# Minibinder variants against a Salinibacter ruber nucleotidyltransferase domain

The target is a nucleotidyltransferase domain-containing protein from Salinibacter ruber.

Target sequence: MTVSATNRSKTPPDTSQFARRIIKRLRGIGVRKIILFGSQVWGEPHSDSDLDVLVVLGDSEDPRTSAEKAALYRRVSRPLRDLQREWPLDLLVHSEGMHRNFRARDSAFVRKVLDEGKVIYDASD

Starting binder sequence: PPDYPPPAKHFLRELIPFLGVPESPNFDFDSPNSPVGRAFWDLVEGEISDEEFRRRLLEIAAQ

Co-folded model of the target and the binder:
Amino acid sequence: MTVSATNRSKTPPDTSQFARRIIKRLRGIGVRKIILFGSQVWGEPHSDSDLDVLVVLGDSEDPRTSAEKAALYRRVSRPLRDLQREWPLDLLVHSEGMHRNFRARDSAFVRKVLDEGKVIYDASD
Amino acid sequence: PPDYPPPAKHFLRELIPFLGVPESPNFDFDSPNSPVGRAFWDLVEGEISDEEFRRRLLEIAAQ
Repeated sequence: MTVSATNRSKTPPDTSQFARRIIKRLRGIGVRKIILFGSQVWGEPHSDSDLDVLVVLGDSEDPRTSAEKAALYRRVSRPLRDLQREWPLDLLVHSEGMHRNFRARDSAFVRKVLDEGKVIYDASD
Repeated sequence: PPDYPPPAKHFLRELIPFLGVPESPNFDFDSPNSPVGRAFWDLVEGEISDEEFRRRLLEIAAQ
């Protein structure tokens, strides 16, 4: 029986494997929760889509300026920099206050992230 | 660098209204080298201030 020449190499990366690498890289920076969301989680067909990741940081002051928000972003993006080159990540980074405001918004996007996102890390567990 | 990460689309969609900048069809969140993407990374890396970031967004929106 001969091996098929069919191309099977173009499947998306395994999100569970990548999730474990994300969690490992973010240990020690004060993460409260990590949620995967977007097309890769919701099953929408696009093999080259970014992986959407929401990271909630605890023990940080709520930022008052865009530069302070960007500093929170950098705190998460820095340990993930080489992973982002392997599979582009669309990072959304919140302080606890930013996340409270996010949860309070009345939008379909917010509801879908919170109700249908995959929580891969929760410090309260 | 040539492997510059894509811009943080969802984060930018929160950041831009926070600055009081109206949404614009000129904001390209999908290309890693778009003017918005470059401005975002300059802000993240501390190369520009809040005021300069806002100014660049307004310039892009006006194009």

All structures and binding outcomes here are computed predictions, not experimental measurements.

## The second helix and the contacts around target Ser66

The first variant changes binder valine 44 to lysine. In the second helix, the valine rests against the target's Tyr73 and Arg74 and makes a backbone hydrogen bond to the arginine. The mutation is predicted to diminish binding sharply, so the starting design remains the incumbent, the best so far. The variant cannot be placed reliably on the target. A long, positive side chain probably suits neither the snug space nor the neighboring arginine.

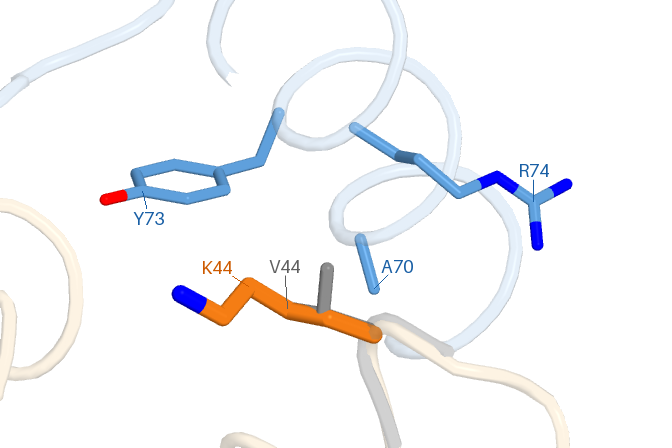
Valine 44 to lysine, overlaid on the earlier pose near target Ala70, Tyr73 and Arg74, with the old side chain gray, the new one orange and target residues blue. In every panel, a dashed line is a polar contact in that particular model; the text follows the consensus of the predictions, so the two can differ.

The next variant pairs leucine 19 to tyrosine with aspartate 50 to glutamine. The leucine, in the first helix, touches the target's Ser66. The aspartate, in the third, hydrogen-bonds to target Thr65 and Ser66 and to the backbone of Ser66 and Ala67. The pair ranks far worse than the incumbent, and no dependable binding arrangement emerges. Both replacements are larger and may crowd the start of this target helix, but their effects cannot be separated.

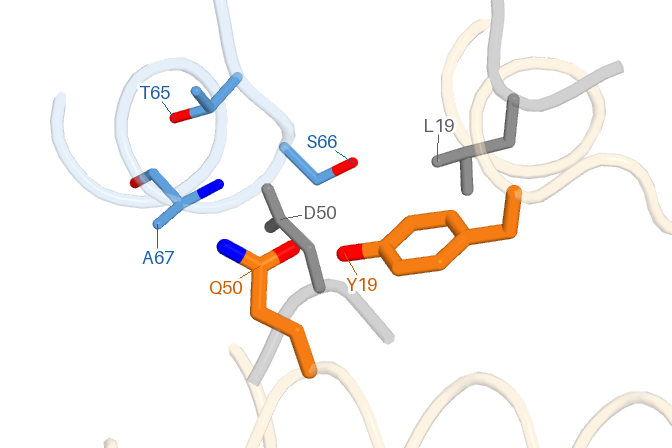
Leucine 19 to tyrosine and aspartate 50 to glutamine, with target Thr65, Ser66 and Ala67.

## The strand face and its surroundings

Glutamate 14 to tyrosine alters a first-helix residue that lies against the target's Leu92 and His94, hydrogen-bonds to the histidine and forms a salt bridge with target Arg105. The modelled interface deteriorates. The tyrosine keeps touching Leu92 and His94, reaches target Met98 and Phe102, and hydrogen-bonds to the Met98 backbone, but both of the glutamate's polar links are gone. The added packing apparently does not repay their loss.

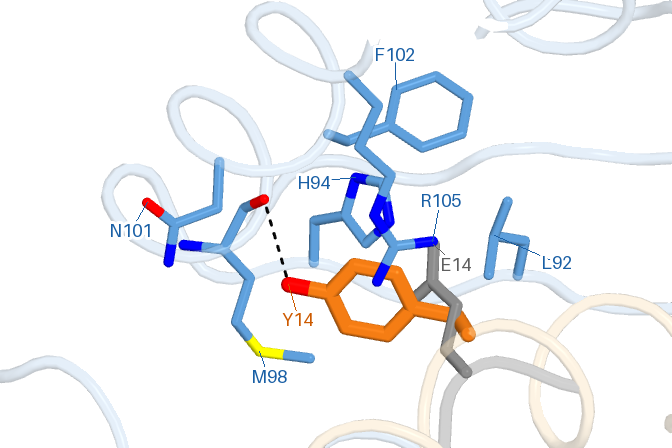
Glutamate 14 to tyrosine among target Leu92, His94, Met98, Phe102 and Arg105.

In the third helix, phenylalanine 53 to glutamate replaces a ring that only grazes the target's Ser66. This variant comes out behind in the prediction. The glutamate finds no lasting partner on the target, and the small shifts elsewhere explain little. The ring may help hold the binder's own helices together, a job for which a charged group is poorly suited.

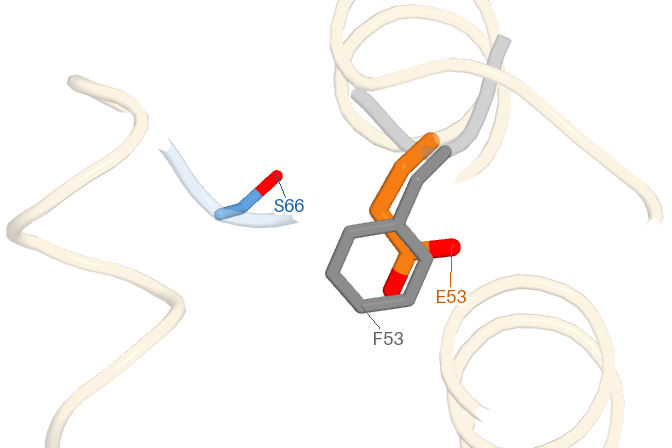
Phenylalanine 53 to glutamate near target Ser66.

Two loop mutations come together next: alanine 8 to histidine and glycine 46 to alanine. The alanine sits against the target's Tyr73, while the glycine just brushes target Arg74. The variant ranks much worse. Both positions keep those contacts, and binder Glu14 stops packing against target His94, which hardly accounts for so large a drop. Crowding at position 8 or lost backbone freedom at position 46 could contribute.

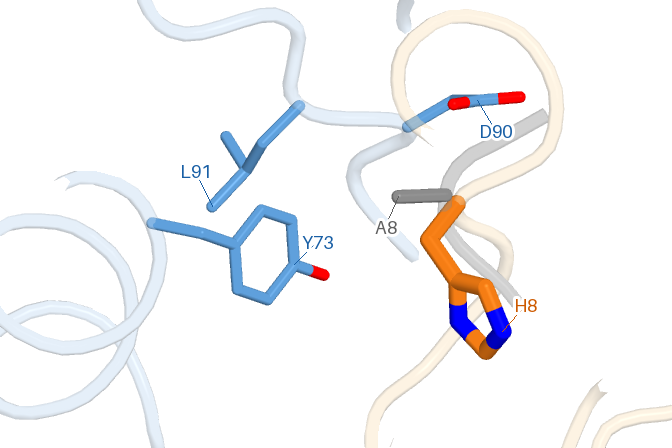
Alanine 8 to histidine, with target Tyr73, Asp90 and Leu91.

Phenylalanine 11 to histidine changes a first-helix ring lodged between the target's helical Lys69 and Tyr73 and its strand residues Leu92 and Val93. The mutation is predicted to diminish binding. The histidine keeps these neighbors and adds hydrogen bonds to the backbone of Lys69 and Val93, while binder Trp41 loses touch with target Tyr73. The pocket seems to prefer a nonpolar ring, perhaps because the new bonds do not offset stripping water from a polar one.

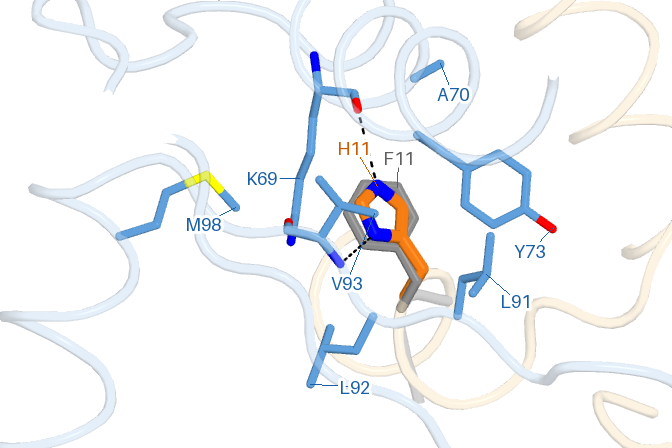
Phenylalanine 11 to histidine, surrounded by target Lys69, Ala70, Tyr73, Leu92 and Val93.

## Loops and the edges of the interface

Glutamate 47 to arginine reverses the charge of a binder loop residue that has no persistent contact with the target. The variant ranks better and becomes the incumbent. The arginine does not engage the target either, and binder Pro6 drifts off target Pro88. The contacts do not explain the gain, which might reflect a more favorable charge balance within the acidic binder.

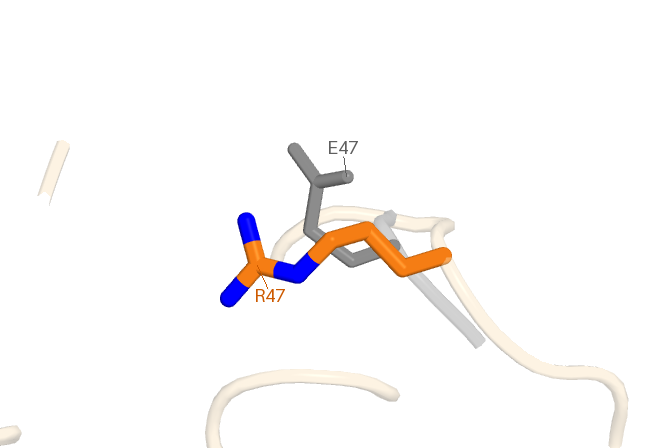
Glutamate 47 to arginine, with no target residue close enough to draw.

On this background, proline 6 to isoleucine is combined with glutamate 14 to lysine. The proline now stands clear of the target, whereas the glutamate still contacts target Leu92 and His94 and pairs with Arg105. Predicted binding falls steeply, and the binder's position on the target becomes uncertain. A positive charge facing Arg105 is a plausible cause, consistent with the tyrosine result at position 14, though the loop mutation may share the responsibility.

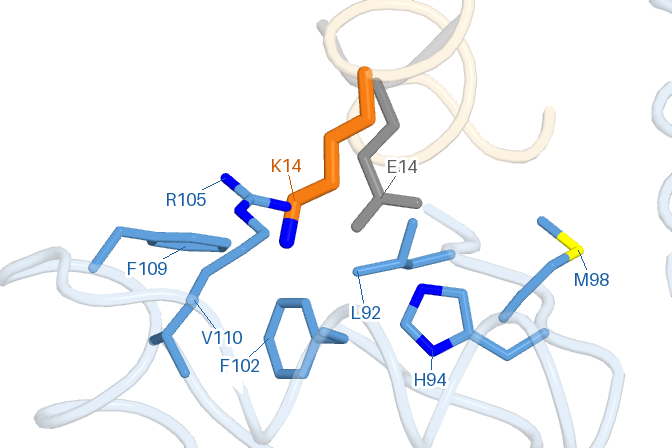
Glutamate 14 to lysine, overlaid on the earlier pose near target Leu92, His94, Phe102 and Arg105.

Leucine 19 to glutamate revisits the binder side chain that leans on the target's Ser66. The modelled interface improves, and this mutation is carried forward alongside Arg47. The glutamate hydrogen-bonds to the serine, and binder Phe53 settles against it too, while binder Asp50 lets go of it. A flexible hydrogen-bond acceptor probably matches this hydroxyl better than a hydrocarbon does, and it is slimmer than the tyrosine tried earlier.

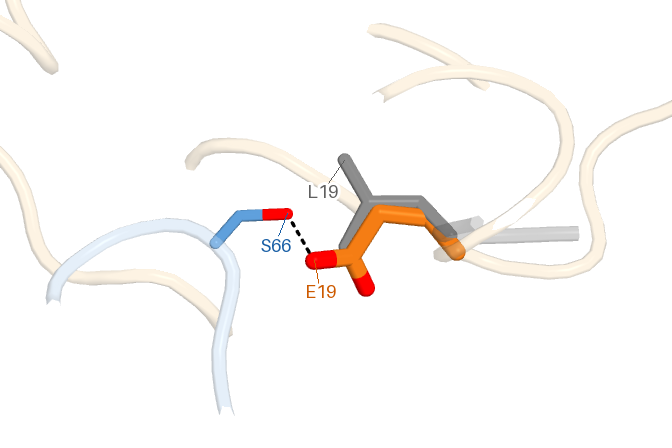
Leucine 19 to glutamate beside target Ser66.

## The helical face around target Lys69 and Tyr73

The following variant combines phenylalanine 40 to tryptophan with valine 44 to alanine. Both second-helix residues lie against the target's Tyr73, and the valine's backbone bonds to target Arg74. The pair comes out far behind in the prediction. The tryptophan keeps Tyr73 and also reaches target Ala70, while the alanine stays with Arg74 but loses Tyr73. Binder Glu19 also drops its hydrogen bond to target Ser66. Shifting bulk along the helix may spoil the fit, though neither mutation is tested alone.

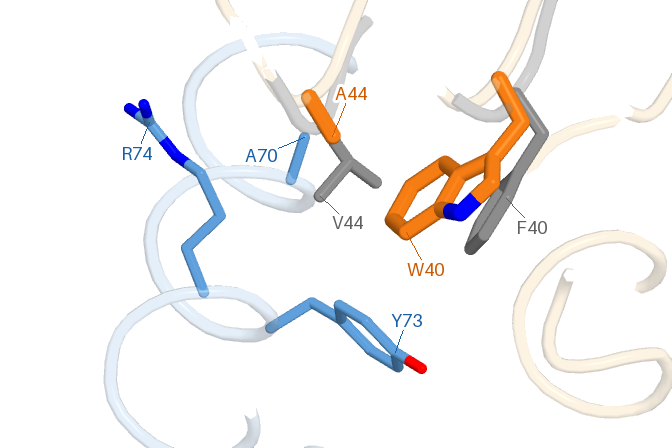
Phenylalanine 40 to tryptophan and valine 44 to alanine, facing target Ala70, Tyr73 and Arg74.

Glutamate 45 to glycine removes a second-helix side chain that, in the incumbent, only skims the target's Arg74 and Arg81. The variant ranks worse. The glycine stays out of reach of the target, binder Phe18 loses target Thr65 and Lys69, and binder Glu19 loses its bond to target Ser66. Even a loosely held negative charge may help near these arginines, and glycine may also weaken the helix.

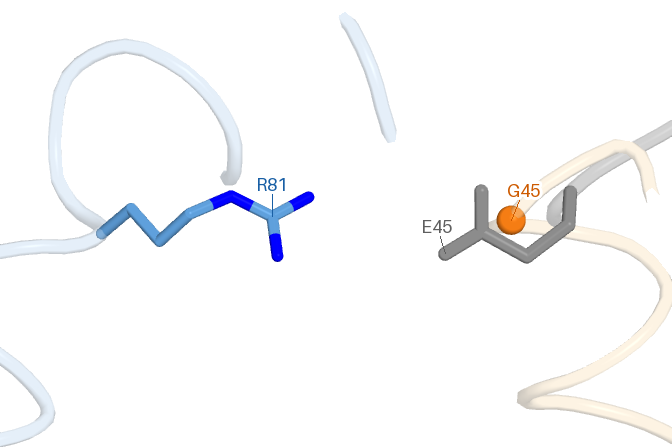
Glutamate 45 to glycine near target Arg81.

Phenylalanine 11 to glycine takes away the ring that sits among the target's Lys69, Tyr73, Leu92 and Val93. The modelled interface deteriorates severely. The glycine makes only glancing contact with target Tyr73 and the strand from Asp90 to Leu92, and nearby binder residues rearrange, with Phe18 leaving target Thr65 and Lys69. An empty pocket and a more flexible helix are the likely costs.

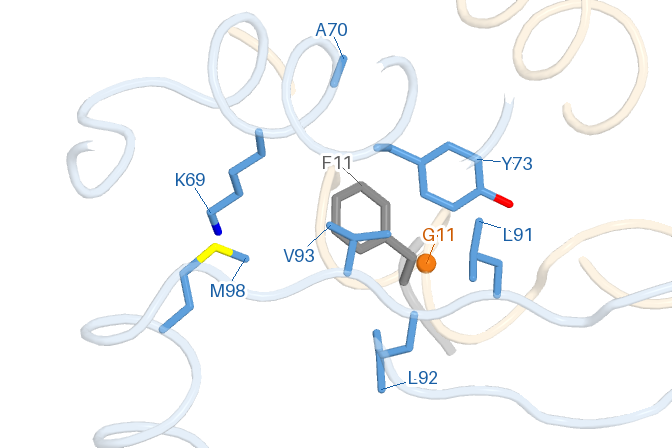
Phenylalanine 11 to glycine, with target Lys69, Tyr73, Leu91, Leu92 and Val93.

Next, proline 17 to aspartate accompanies aspartate 50 to asparagine. The proline, in the first helix, has no regular partner on the target, and the aspartate now touches target Thr65 and Ala67. Together they are predicted to boost binding, and both enter the incumbent. Asp17 remains off the interface, while Asn50 adds target Ser66 to its contacts. Binder Phe18 and Glu19 also pack against Ser66, and binder Phe11 reaches target Ala70. Removing a helical proline may relieve strain, and asparagine sheds a charge without glutamine's extra length. Either could account for the gain.

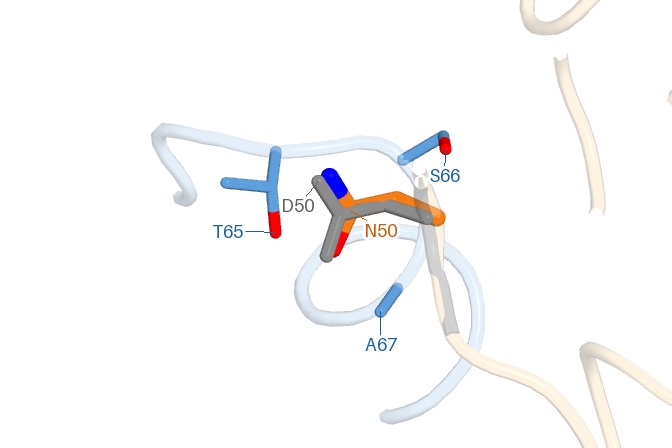
Aspartate 50 to asparagine beside target Thr65, Ser66 and Ala67.

Leucine 43 to isoleucine reshapes a second-helix side chain that covers the target's Ser66, Ala67 and Ala70. Predicted binding is essentially unchanged, and the incumbent keeps its leucine. The isoleucine covers the same residues. Binder Asn50 gains hydrogen bonds to the backbone of Ser66 and Ala67 but gives up packing on the latter. This patch of small side chains seems to accept either branched hydrocarbon.

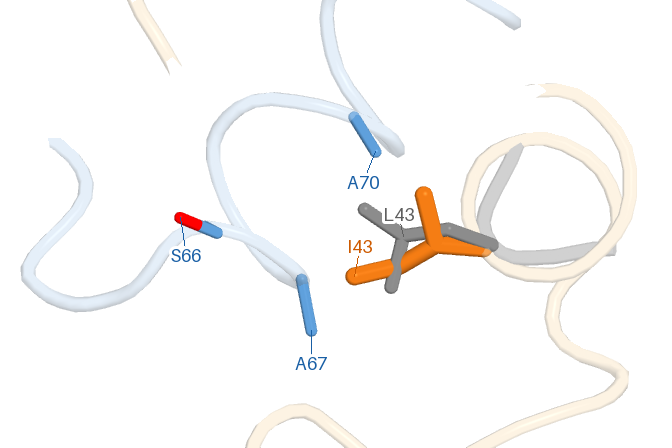
Leucine 43 to isoleucine against target Ser66, Ala67 and Ala70.

## The first helix along the target's strands

Phenylalanine 11 to tyrosine adds a hydroxyl to the ring now enclosed by the target's Lys69, Ala70, Tyr73, Leu92 and Val93. This variant ranks far below the incumbent. The tyrosine hydrogen-bonds to the backbone of Lys69 and Val93 and reaches target Met98, but loses Ala70. As with histidine, extra hydrogen bonds bring no predicted benefit. The hydroxyl may be costly to bury or may push the ring out of position.

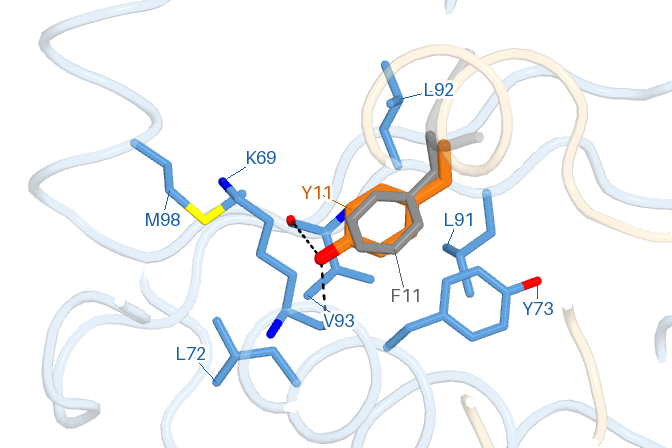
Phenylalanine 11 to tyrosine among target Lys69, Leu72, Tyr73, Leu92, Val93 and Met98.

Lysine 9 to isoleucine changes a binder residue whose link to the target is a backbone hydrogen bond with Asp90. The variant ranks about level with the incumbent and is not adopted. The isoleucine makes the same bond, which suggests that the main chain matters more here than the side chain.

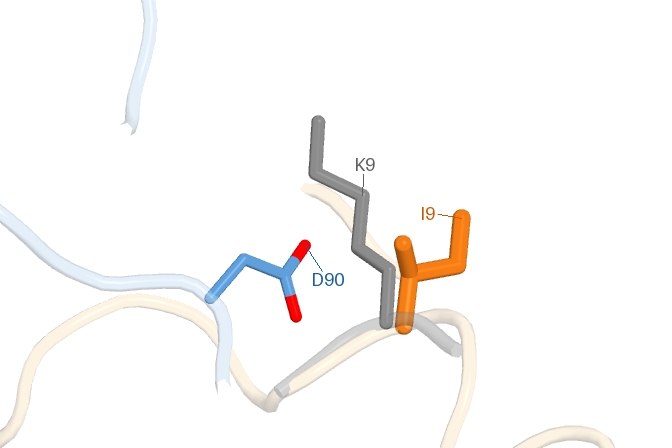
Lysine 9 to isoleucine next to target Asp90.

## The interface as a whole

The best design overall carries proline 17 to aspartate, leucine 19 to glutamate, glutamate 47 to arginine and aspartate 50 to asparagine. It ranks far better than the starting design, and its interface is predicted with confidence.

Final binder sequence: PPDYPPPAKHFLRELIDFEGVPESPNFDFDSPNSPVGRAFWDLVEGRISNEEFRRRLLEIAAQ

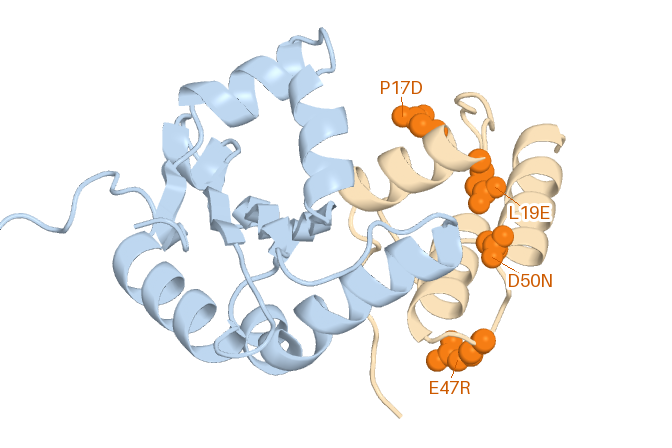
The final complex, with the target pale blue, the binder pale orange and the side chains that differ from the start as orange spheres.

The predictions favor a nonpolar ring at binder position 11, between the target's Lys69, Tyr73, Leu92 and Val93, where phenylalanine outranks histidine, tyrosine and glycine. They also favor glutamate at position 14, bonded to target His94 and near Arg105. Binder His10 lies against target Phe37, Leu92 and Phe109, although it is never varied, and position 9 holds target Asp90 through its backbone with either lysine or isoleucine.

On the target's helix, the modelled interface is best served by hydrophobic packing. Binder Phe40, Trp41 and Val44 gather around Tyr73, Leu15 and Phe18 cover Ser66 and Lys69, and leucine or isoleucine fits at position 43. Polar residues suit the ends: glutamate at 19 and asparagine at 50 around target Ser66, and glutamate at 45, which in the final model pairs with target Arg78 and Arg81. Arg47 and Asp17 belong to better-ranked designs without touching the target, and Phe53 is worth keeping despite its modest contact.

The predictions argue against lysine at position 44, glycine at 45 and polar groups in the Phe11 pocket. Paired mutations also counsel caution over a positive charge at 14, added bulk at 8, 19, 40, 46 or 50, and a smaller residue at 44. Throughout, a close match of shape and charge appears to matter more than simply adding contacts.